# Reshaping a nanobody against a DUF2007 protein

The target was a DUF2007 domain-containing protein from Flavobacteriaceae: MTVPNRHIKLYTGSFIEIQRLQLDLNDAEIPFFIKNNNESAKLAGFGSLSDSVELHIFAADLERATNILNALKSELNS

The starting nanobody, numbered sequentially along its chain, was: QVQLVESGGGLVQAGGSLRLSCAASGRTFIIKAMGWFRQAPGKEREIVGAIHWKSGGTYYADSVRGRVTISRDYAQNTVYLQMNSLKPEDTAVYYCAASLTNILWSDDAVLYYDYWGQGTQVTVSS

A model of the two together, with the target as the first chain:
């Protein structure tokens, strides 16, 4: 049995916030996973009705990914 | 601009093993992740697992957890799916897919993969 799929949640936010975070993580070549806990938003095919979209990363990438997340939060608040 | 060709499918008895290959050609440098998917008759296509091209990090679906391994060969631009302890419910067409983003999995994983192979049949007899 393999257990290489260990990942941790980096951030929970709206569809728009997660889309922005994906772009930044993608530019840094950090692999990520997306879980949408809002079944209604998923069924409707548009953004989250609440902050229910989760982005996960491998634990090994935590430091790099957190730095990216913090930079994005600072950008969105400016 | 990327072509994917699967091979290695066939008929195997339950409990047996099979290794699938997926060779990528064309502009392969744009590939960020490779995934294996499968679709049984009357079912939706589902992810089996994925590998991040640069880091080698892998994801496996719970339905195949512990029975499959995904690996890659940089020199041949090829990804492999080793399947062991095969069950009749593993019978499906298996597809190789490539993503231009660094996503490995989502609730709707099919939507995040940009290039697809034509599929290879795996049939597991009881």

All structures and changes in binding described here came from computational predictions for each variant, and none was measured.

## CDR1 and the middle of CDR3

The first step swapped the binder's CDR1 isoleucine for serine, Ile30Ser, and predicted affinity stayed about level. Neither side chain made steady contact with the target, which probably explains the indifference. The starting design remained the running best.

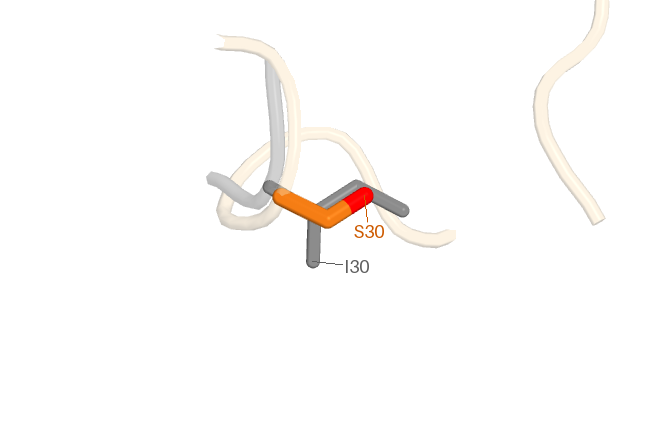
Ile30Ser, with no target residue near enough to draw; close-ups show the old side chain in gray, the new one in orange and target residues in blue. Only one of the repeated predictions is pictured each time, with dashes for its possible hydrogen bonds; the text follows the consensus of the predictions, so the two can differ.

Leu104Phe, in CDR3, decreased predicted affinity sharply. Leucine had rested against target Pro31, Phe33 and Phe58 while its backbone hydrogen-bonded to that of target Phe32. Phenylalanine reached the same hydrophobic patch but lost the backbone bond, and binder Ile103 and Trp105 stopped packing against target Ile34. The rigid ring may have been too bulky to let the loop settle.

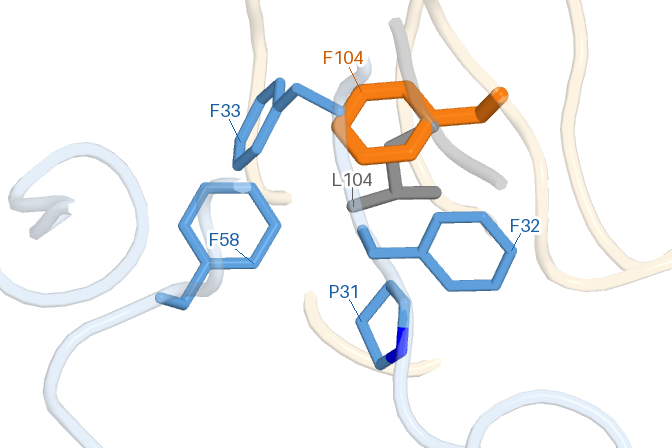
Leu104Phe among target Pro31, Phe32, Phe33 and Phe58.

## CDR2 and the flanks of CDR3

Ser55Val, Tyr59Trp, Thr101Ile and Asn102Thr together made little difference to predicted affinity and were not kept. In CDR2, Val55 only grazed the target, and Trp59 took over tyrosine's contact with target Phe33. In CDR3, Ile101 gained packing against target Asn26 and Phe32. Thr102 gave up asparagine's side-chain bonds to target Asn26 but preserved the backbone bonds, which may have mattered more.

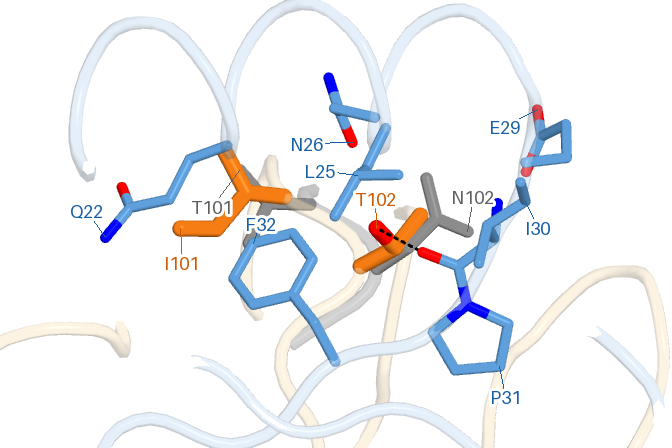
Asn102Thr and Thr101Ile near target Asn26, Ile30 and Phe32.

With Asp107Gly, Asp108Asn, Val110Glu and Leu111Glu, all in CDR3, predicted affinity decreased. Of the replaced residues, only Asp107 had steadily engaged the target, hydrogen-bonding to the backbone of its Ile34 and Asn36. Flexible glycine held neither bond, making it a plausible but unproven cause.

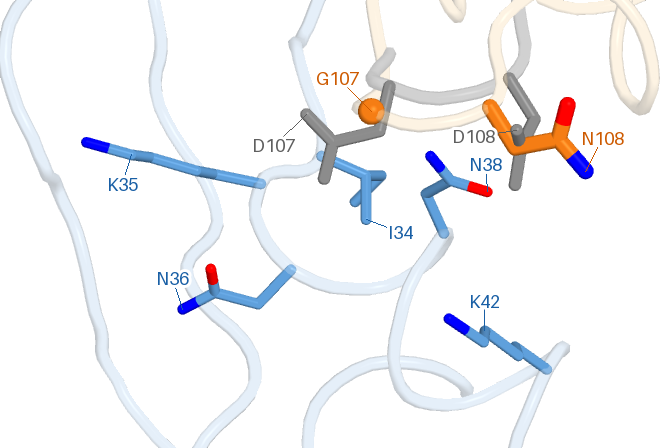
Asp107Gly and Asp108Asn beside target Ile34, Lys35, Asn36 and Asn38.

The next step combined Ser55Ile, Tyr59Arg, Thr101Asp and Ser106Gly, and predicted affinity fell. Ile55 gained packing against target Pro31 and Phe58, Arg59 reached target His7, and Asp101 bonded to target Asn26. However, Gly106 kept little of serine's contact with target Ile34, and neighboring Trp105 lost its packing against target Ile34 and Lys35. A looser CDR3 may have outweighed the additions.

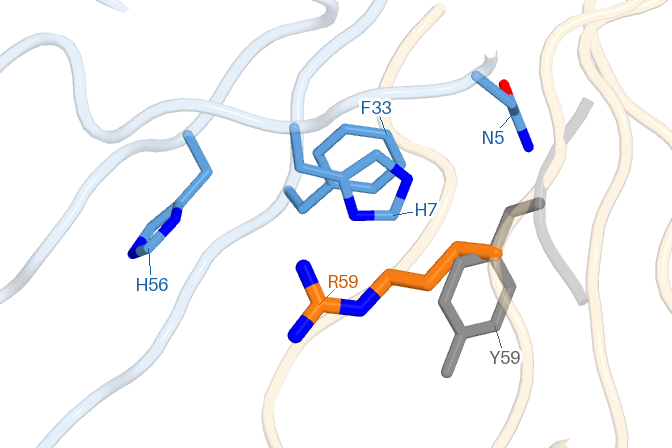
Tyr59Arg with target Asn5, His7, Phe33 and His56.

Ser55Thr, Gly57Tyr, Ile103Val and Trp105Tyr lowered predicted affinity. In CDR2, Thr55 stayed marginal, while Tyr57 laid a new ring against target Pro31 and Phe58. In CDR3, the smaller Val103 and Tyr105 both lost their packing against target Ile34, and Tyr105 also fell short of target Lys35. That thinner coverage could account for the decrease.

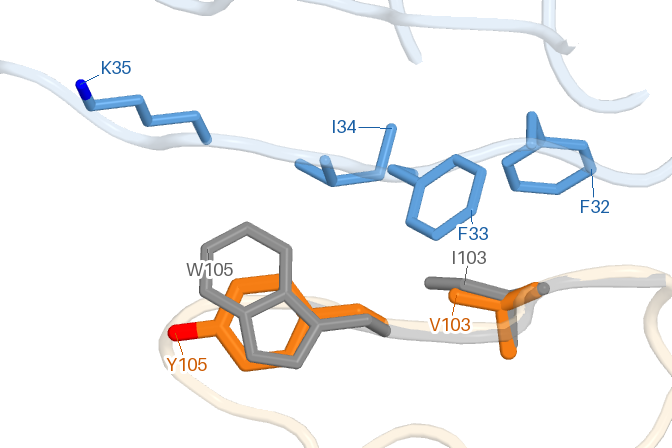
Trp105Tyr and Ile103Val along target Phe32, Phe33, Ile34 and Lys35.

Thr58Arg, Tyr59Ser and Leu104Asp brought a large decrease in predicted affinity. The complex could not be modelled reliably, so the new contacts are unknown. Chemistry suggests two problems: aspartate put a charge where leucine had met a hydrophobic patch, and serine removed a ring that had leaned on target Phe33.

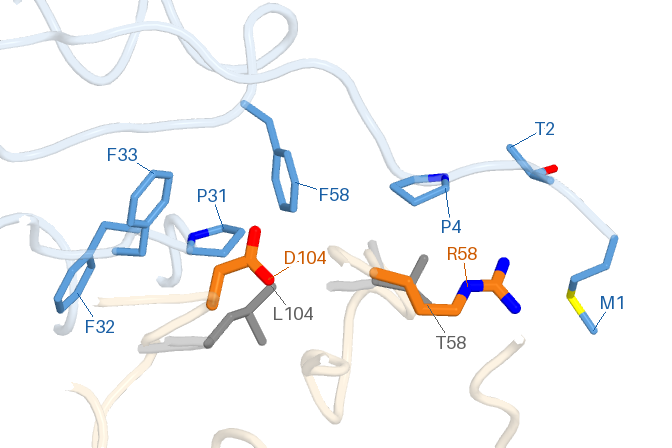
Leu104Asp and Thr58Arg with target Pro4, Pro31, Phe33 and Phe58.

After Ser55Leu, Asp107Asn, Asp108Glu and Tyr112Leu, predicted affinity was essentially unchanged. Leu55 met target Pro31, while Glu108 and Leu112 had no steady partners. Asn107 lost the backbone bond to target Ile34 but, unlike the earlier glycine, still bonded to the backbone of target Asn36. A negative charge at binder position 107 therefore seemed dispensable.

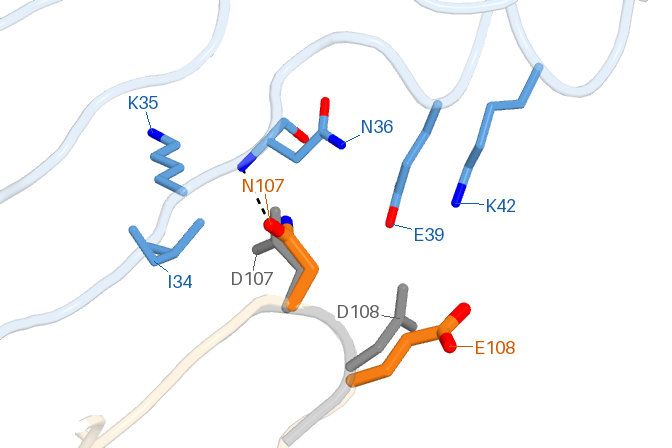
Asp107Asn and Asp108Glu near target Ile34, Lys35 and Asn36.

On its own, Asn102Ile cut predicted affinity steeply and left no trustworthy placement for the binder. This CDR3 asparagine had hydrogen-bonded to target Asn26 and Phe32. Since threonine had been tolerated, branching alone seems an unlikely explanation; isoleucine's greater bulk and lack of a polar group probably suited the spot poorly. The starting design was still the running best.

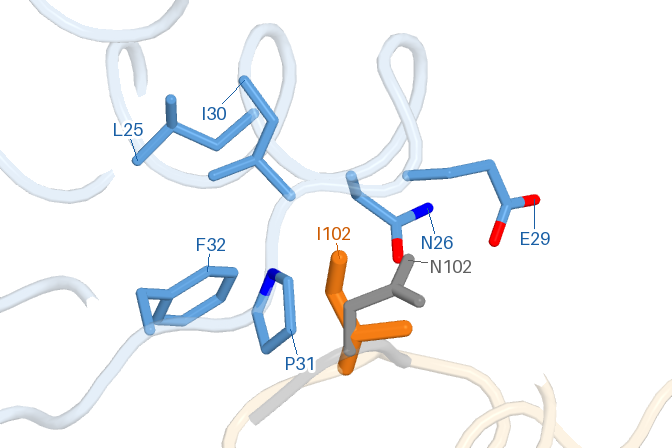
Asn102Ile with target Asn26, Glu29 and Phe32.

## The CDR2 turn and the CDR3 strand

Gly56Pro, in CDR2, increased predicted affinity and became part of the running best. Neither residue touched the target steadily, so direct contact does not explain the gain. Proline restricts the backbone and may have steadied the loop. Farther away, binder Asn102 traded a bond to the side chain of target Asn26 for bonds to the backbone of target Leu25 and Ile30.

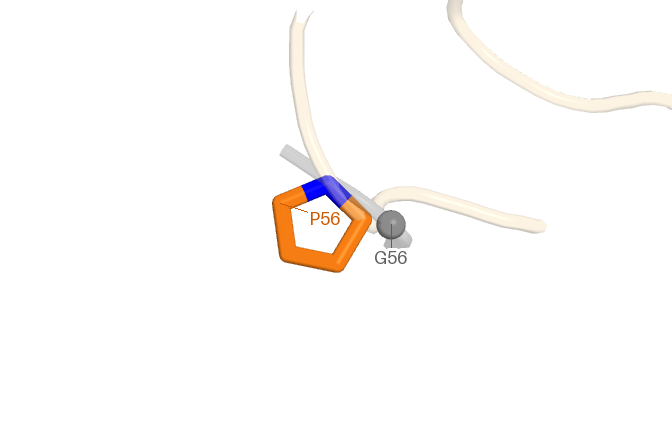
Gly56Pro, with no target residue close enough to be shown.

Adding Ile103Ala, Leu104Met, Trp105Gly and Asp107Gly to that design caused a large drop in predicted affinity. Met104 reproduced leucine's contacts, but Ala103 no longer reached target Ile34. The two glycines surrendered the packing and hydrogen bonds that had run from target Phe33 to Asn36, probably leaving much of the CDR3 strand unsupported.

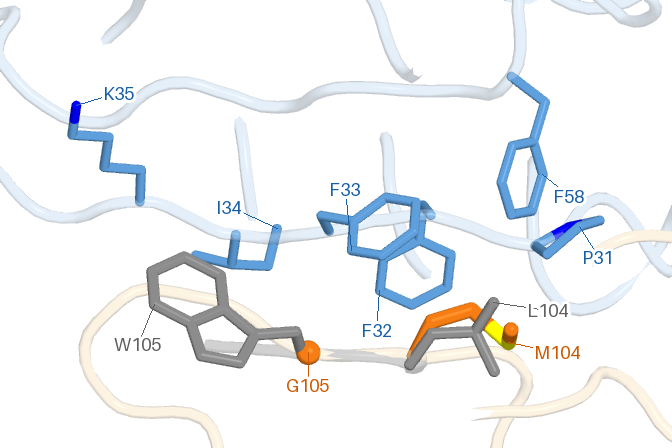
Leu104Met and Trp105Gly against target Pro31 through Lys35 and Phe58.

The single swap Leu104Val decreased predicted affinity greatly. Valine touched the same target residues, Pro31, Phe33 and Phe58, and kept the backbone bond, so its own contacts reveal little. Next door, binder Trp105 lost its packing against target Ile34. A shorter side chain that branches near the backbone may have filled the patch poorly and shifted its neighbor.

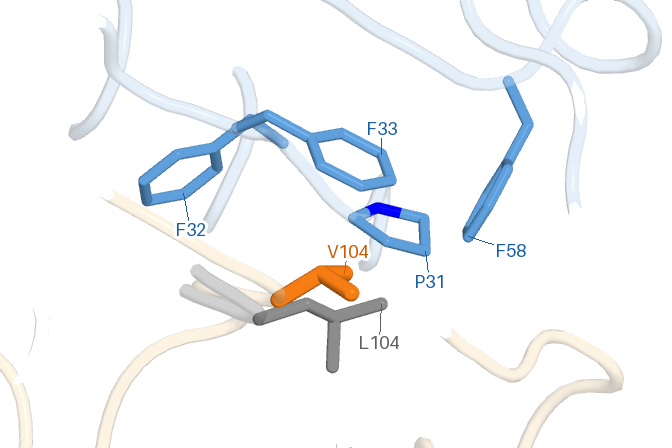
Leu104Val facing target Pro31, Phe32, Phe33 and Phe58.

Leu104Met, tried alone, left predicted affinity about where it was, and the running best kept leucine. Methionine preserved both the hydrophobic contacts and the backbone bond to target Phe32, presumably because it is flexible and close to leucine in size. This pointed to the accompanying alanine and glycines as the source of the loss two steps earlier.

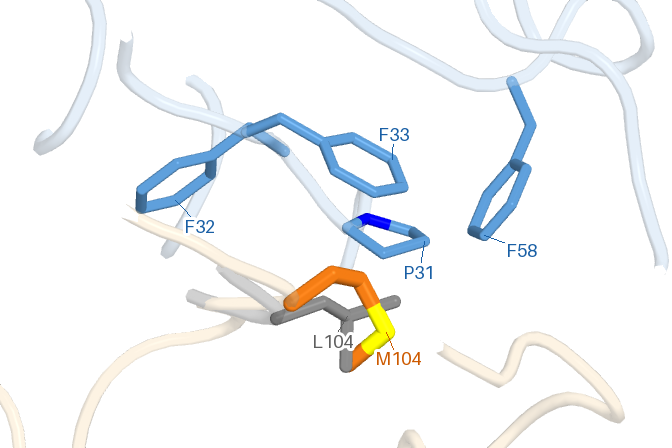
Leu104Met beside target Pro31, Phe32, Phe33 and Phe58.

Gly57Phe, Ile103Ala, Leu111Ala and Tyr112Arg together reduced predicted affinity. Phe57 gained contact with target Pro31, Phe58 and Ala60, and position 111 stayed out of the interface. Binder Ile103 and Tyr112 had both covered target Ile34 in the running best, and neither replacement did, although Arg112 bonded to target Gln22. Uncovering that hydrophobic side chain may have been the cost.

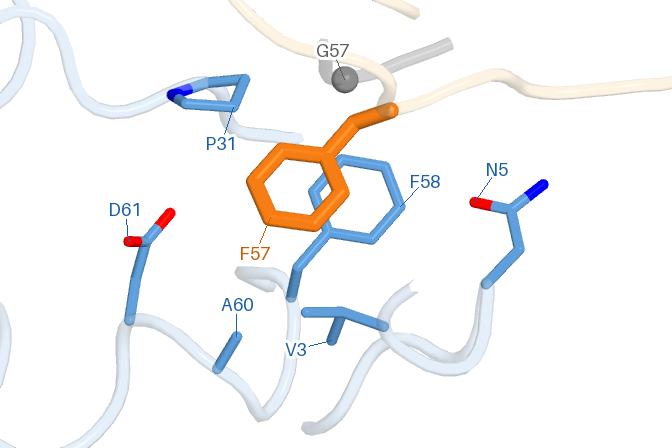
Gly57Phe near target Pro31, Phe58, Ala60 and Asp61.

A step with Pro56Gly, Gly57Tyr, Ile103Ala and Trp105Gly also decreased predicted affinity. Tyr57 reached target Val3, Pro31 and Phe58, but Ala103 lost target Ile34, and Gly105 retained only its backbone bond to that residue. Because the helpful proline was removed too, the loss cannot be assigned to one swap.

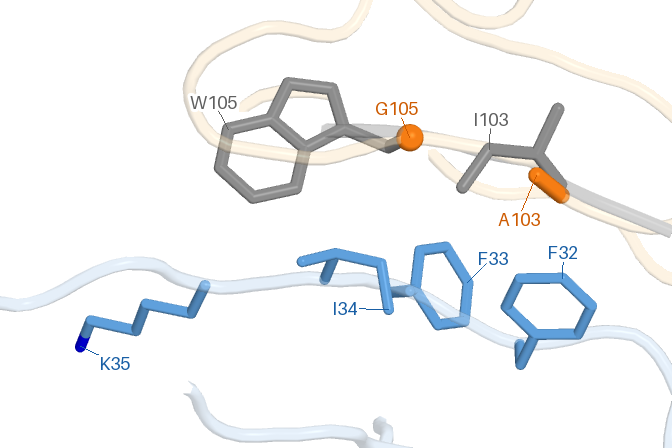
Trp105Gly and Ile103Ala along target Phe32 through Lys35.

Gly57Pro sent predicted affinity sharply down. Proline rested against target Phe58, which glycine had only brushed, and no contact was lost, so the contacts offer no explanation. A second proline directly after binder Pro56 may have strained the turn.

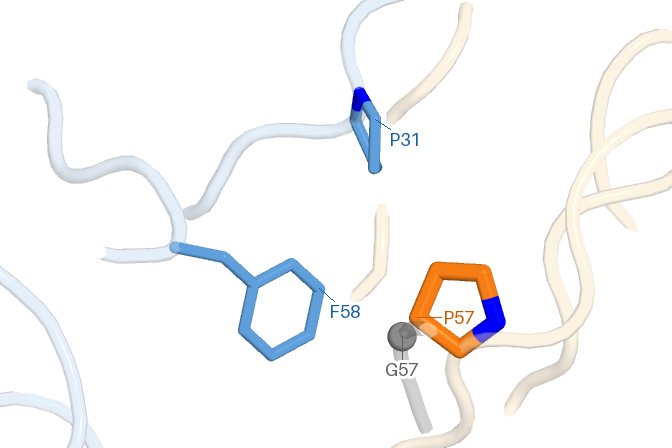
Gly57Pro with target Pro31 and Phe58.

## The rim around the paired strands

Gly57Tyr, Asn102Gly and Asp108Arg raised predicted affinity, and all three joined Pro56 in the running best. Tyr57 lay against target Pro31, Phe58 and Asp61. Gly102 shed asparagine's side-chain contacts yet kept the backbone bonds to target Asn26 and Phe32. Arg108 settled against target Asn36, which also gained hydrogen bonds from binder Ser106 and Asp107. No swap can be credited alone, but this time a ring at position 57 arrived with Ile103 and Trp105 both intact.

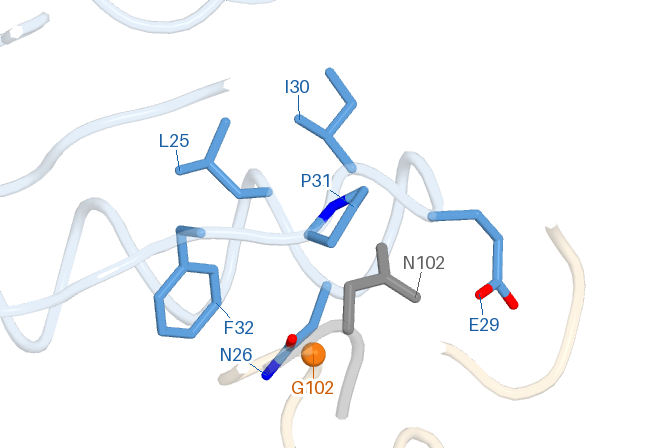
Asn102Gly beside the target stretch from Leu25 to Phe32.

From there, Tyr57Phe, Gly102Asn and Ile103Val produced a steep decrease in predicted affinity. Lacking the hydroxyl, Phe57 lost contact with target Asp61, while Val103 fell short of target Ile34. Asn102 regained side-chain bonds to target Asn26, so extra hydrogen bonds did not guarantee a better prediction. Any of the three swaps could have contributed.

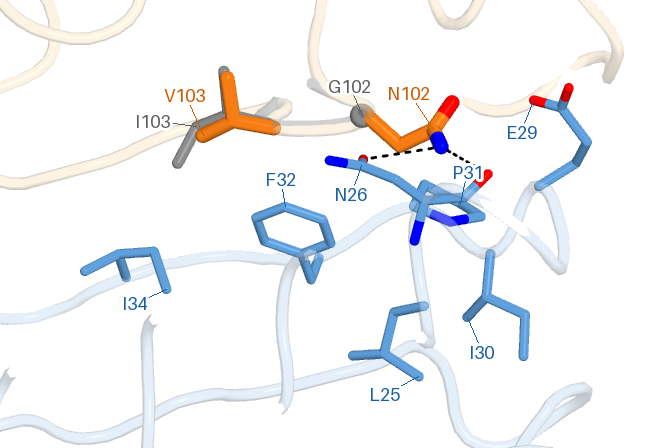
Gly102Asn and Ile103Val with target Asn26, Glu29, Phe32 and Ile34.

With Ile30Ser, Leu104Met, Leu111Glu and Tyr112Trp, predicted affinity increased, giving a new running best. Ser30 and Glu111 made no steady contact, and Met104 matched leucine's contacts. Where Tyr112 had packed only against target Ile34, the broader tryptophan also covered target Gln22 and Phe32. It is the likeliest contributor, since Ile30Ser and Leu104Met had each been neutral, but it was never tested alone.

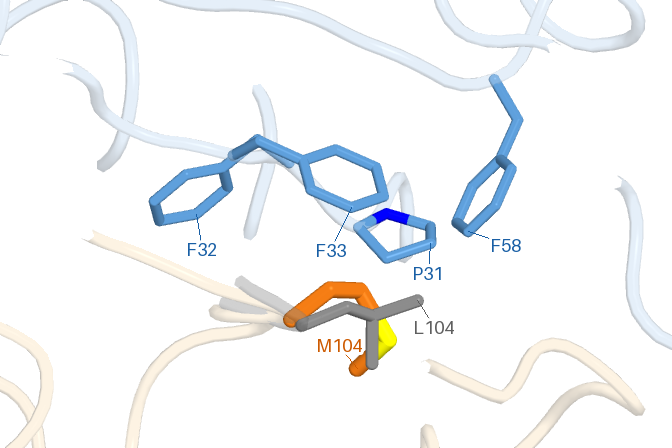
Leu104Met amid target Pro31, Phe32, Phe33 and Phe58.

## What the target's surface favors

The best design overall carried Ile30Ser, Gly56Pro, Gly57Tyr, Asn102Gly, Leu104Met, Asp108Arg, Leu111Glu and Tyr112Trp. Its sequence was: QVQLVESGGGLVQAGGSLRLSCAASGRTFSIKAMGWFRQAPGKEREIVGAIHWKSPYTYYADSVRGRVTISRDYAQNTVYLQMNSLKPEDTAVYYCAASLTGIMWSDRAVEWYDYWGQGTQVTVSS

Its predicted affinity was far above that of the start, and its interface was modelled with confidence. In this complex, binder Tyr57 hydrogen-bonded to target Asp61, and binder Pro56 touched target Met1.

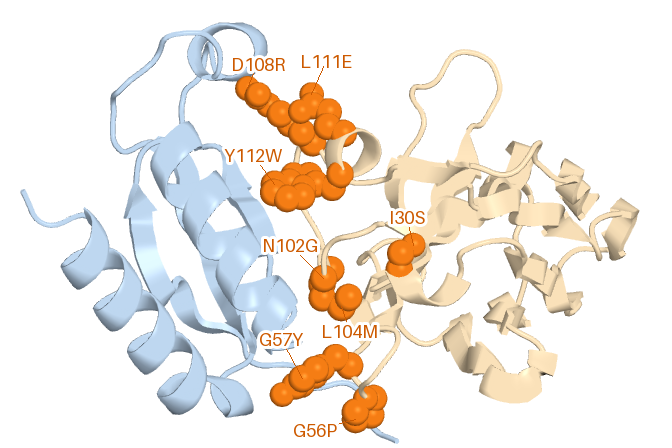
The final complex, with the target in pale blue, the binder in pale orange and side chains that differ from the start as orange spheres.

The predictions favor a binder whose CDR3 residues 102 to 107 pair backbone to backbone with target Phe32 and Ile34, with well-fitted side chains around those bonds. Binder position 104 suits leucine or methionine against target Pro31, Phe33 and Phe58. Isoleucine at 103 and tryptophan at 105 cover target Ile34, and every step that shrank either decreased predicted affinity, though always alongside other swaps. Position 102 accepts glycine or a small polar residue, and 107 accepts aspartate or asparagine to bond with target Asn36.

Around that core, the predictions favor proline at binder position 56 and, less certainly, tyrosine at 57 and tryptophan at 112. Binder Lys32 and Lys54 formed salt bridges with target Glu29 in both the starting and final designs, but were never varied.

The clearest things to avoid are phenylalanine or valine at binder position 104, isoleucine at 102 and proline at 57. The combined swaps also argue against aspartate at 104, glycine anywhere from 105 to 107, and gaining CDR2 contacts at the expense of CDR3 packing.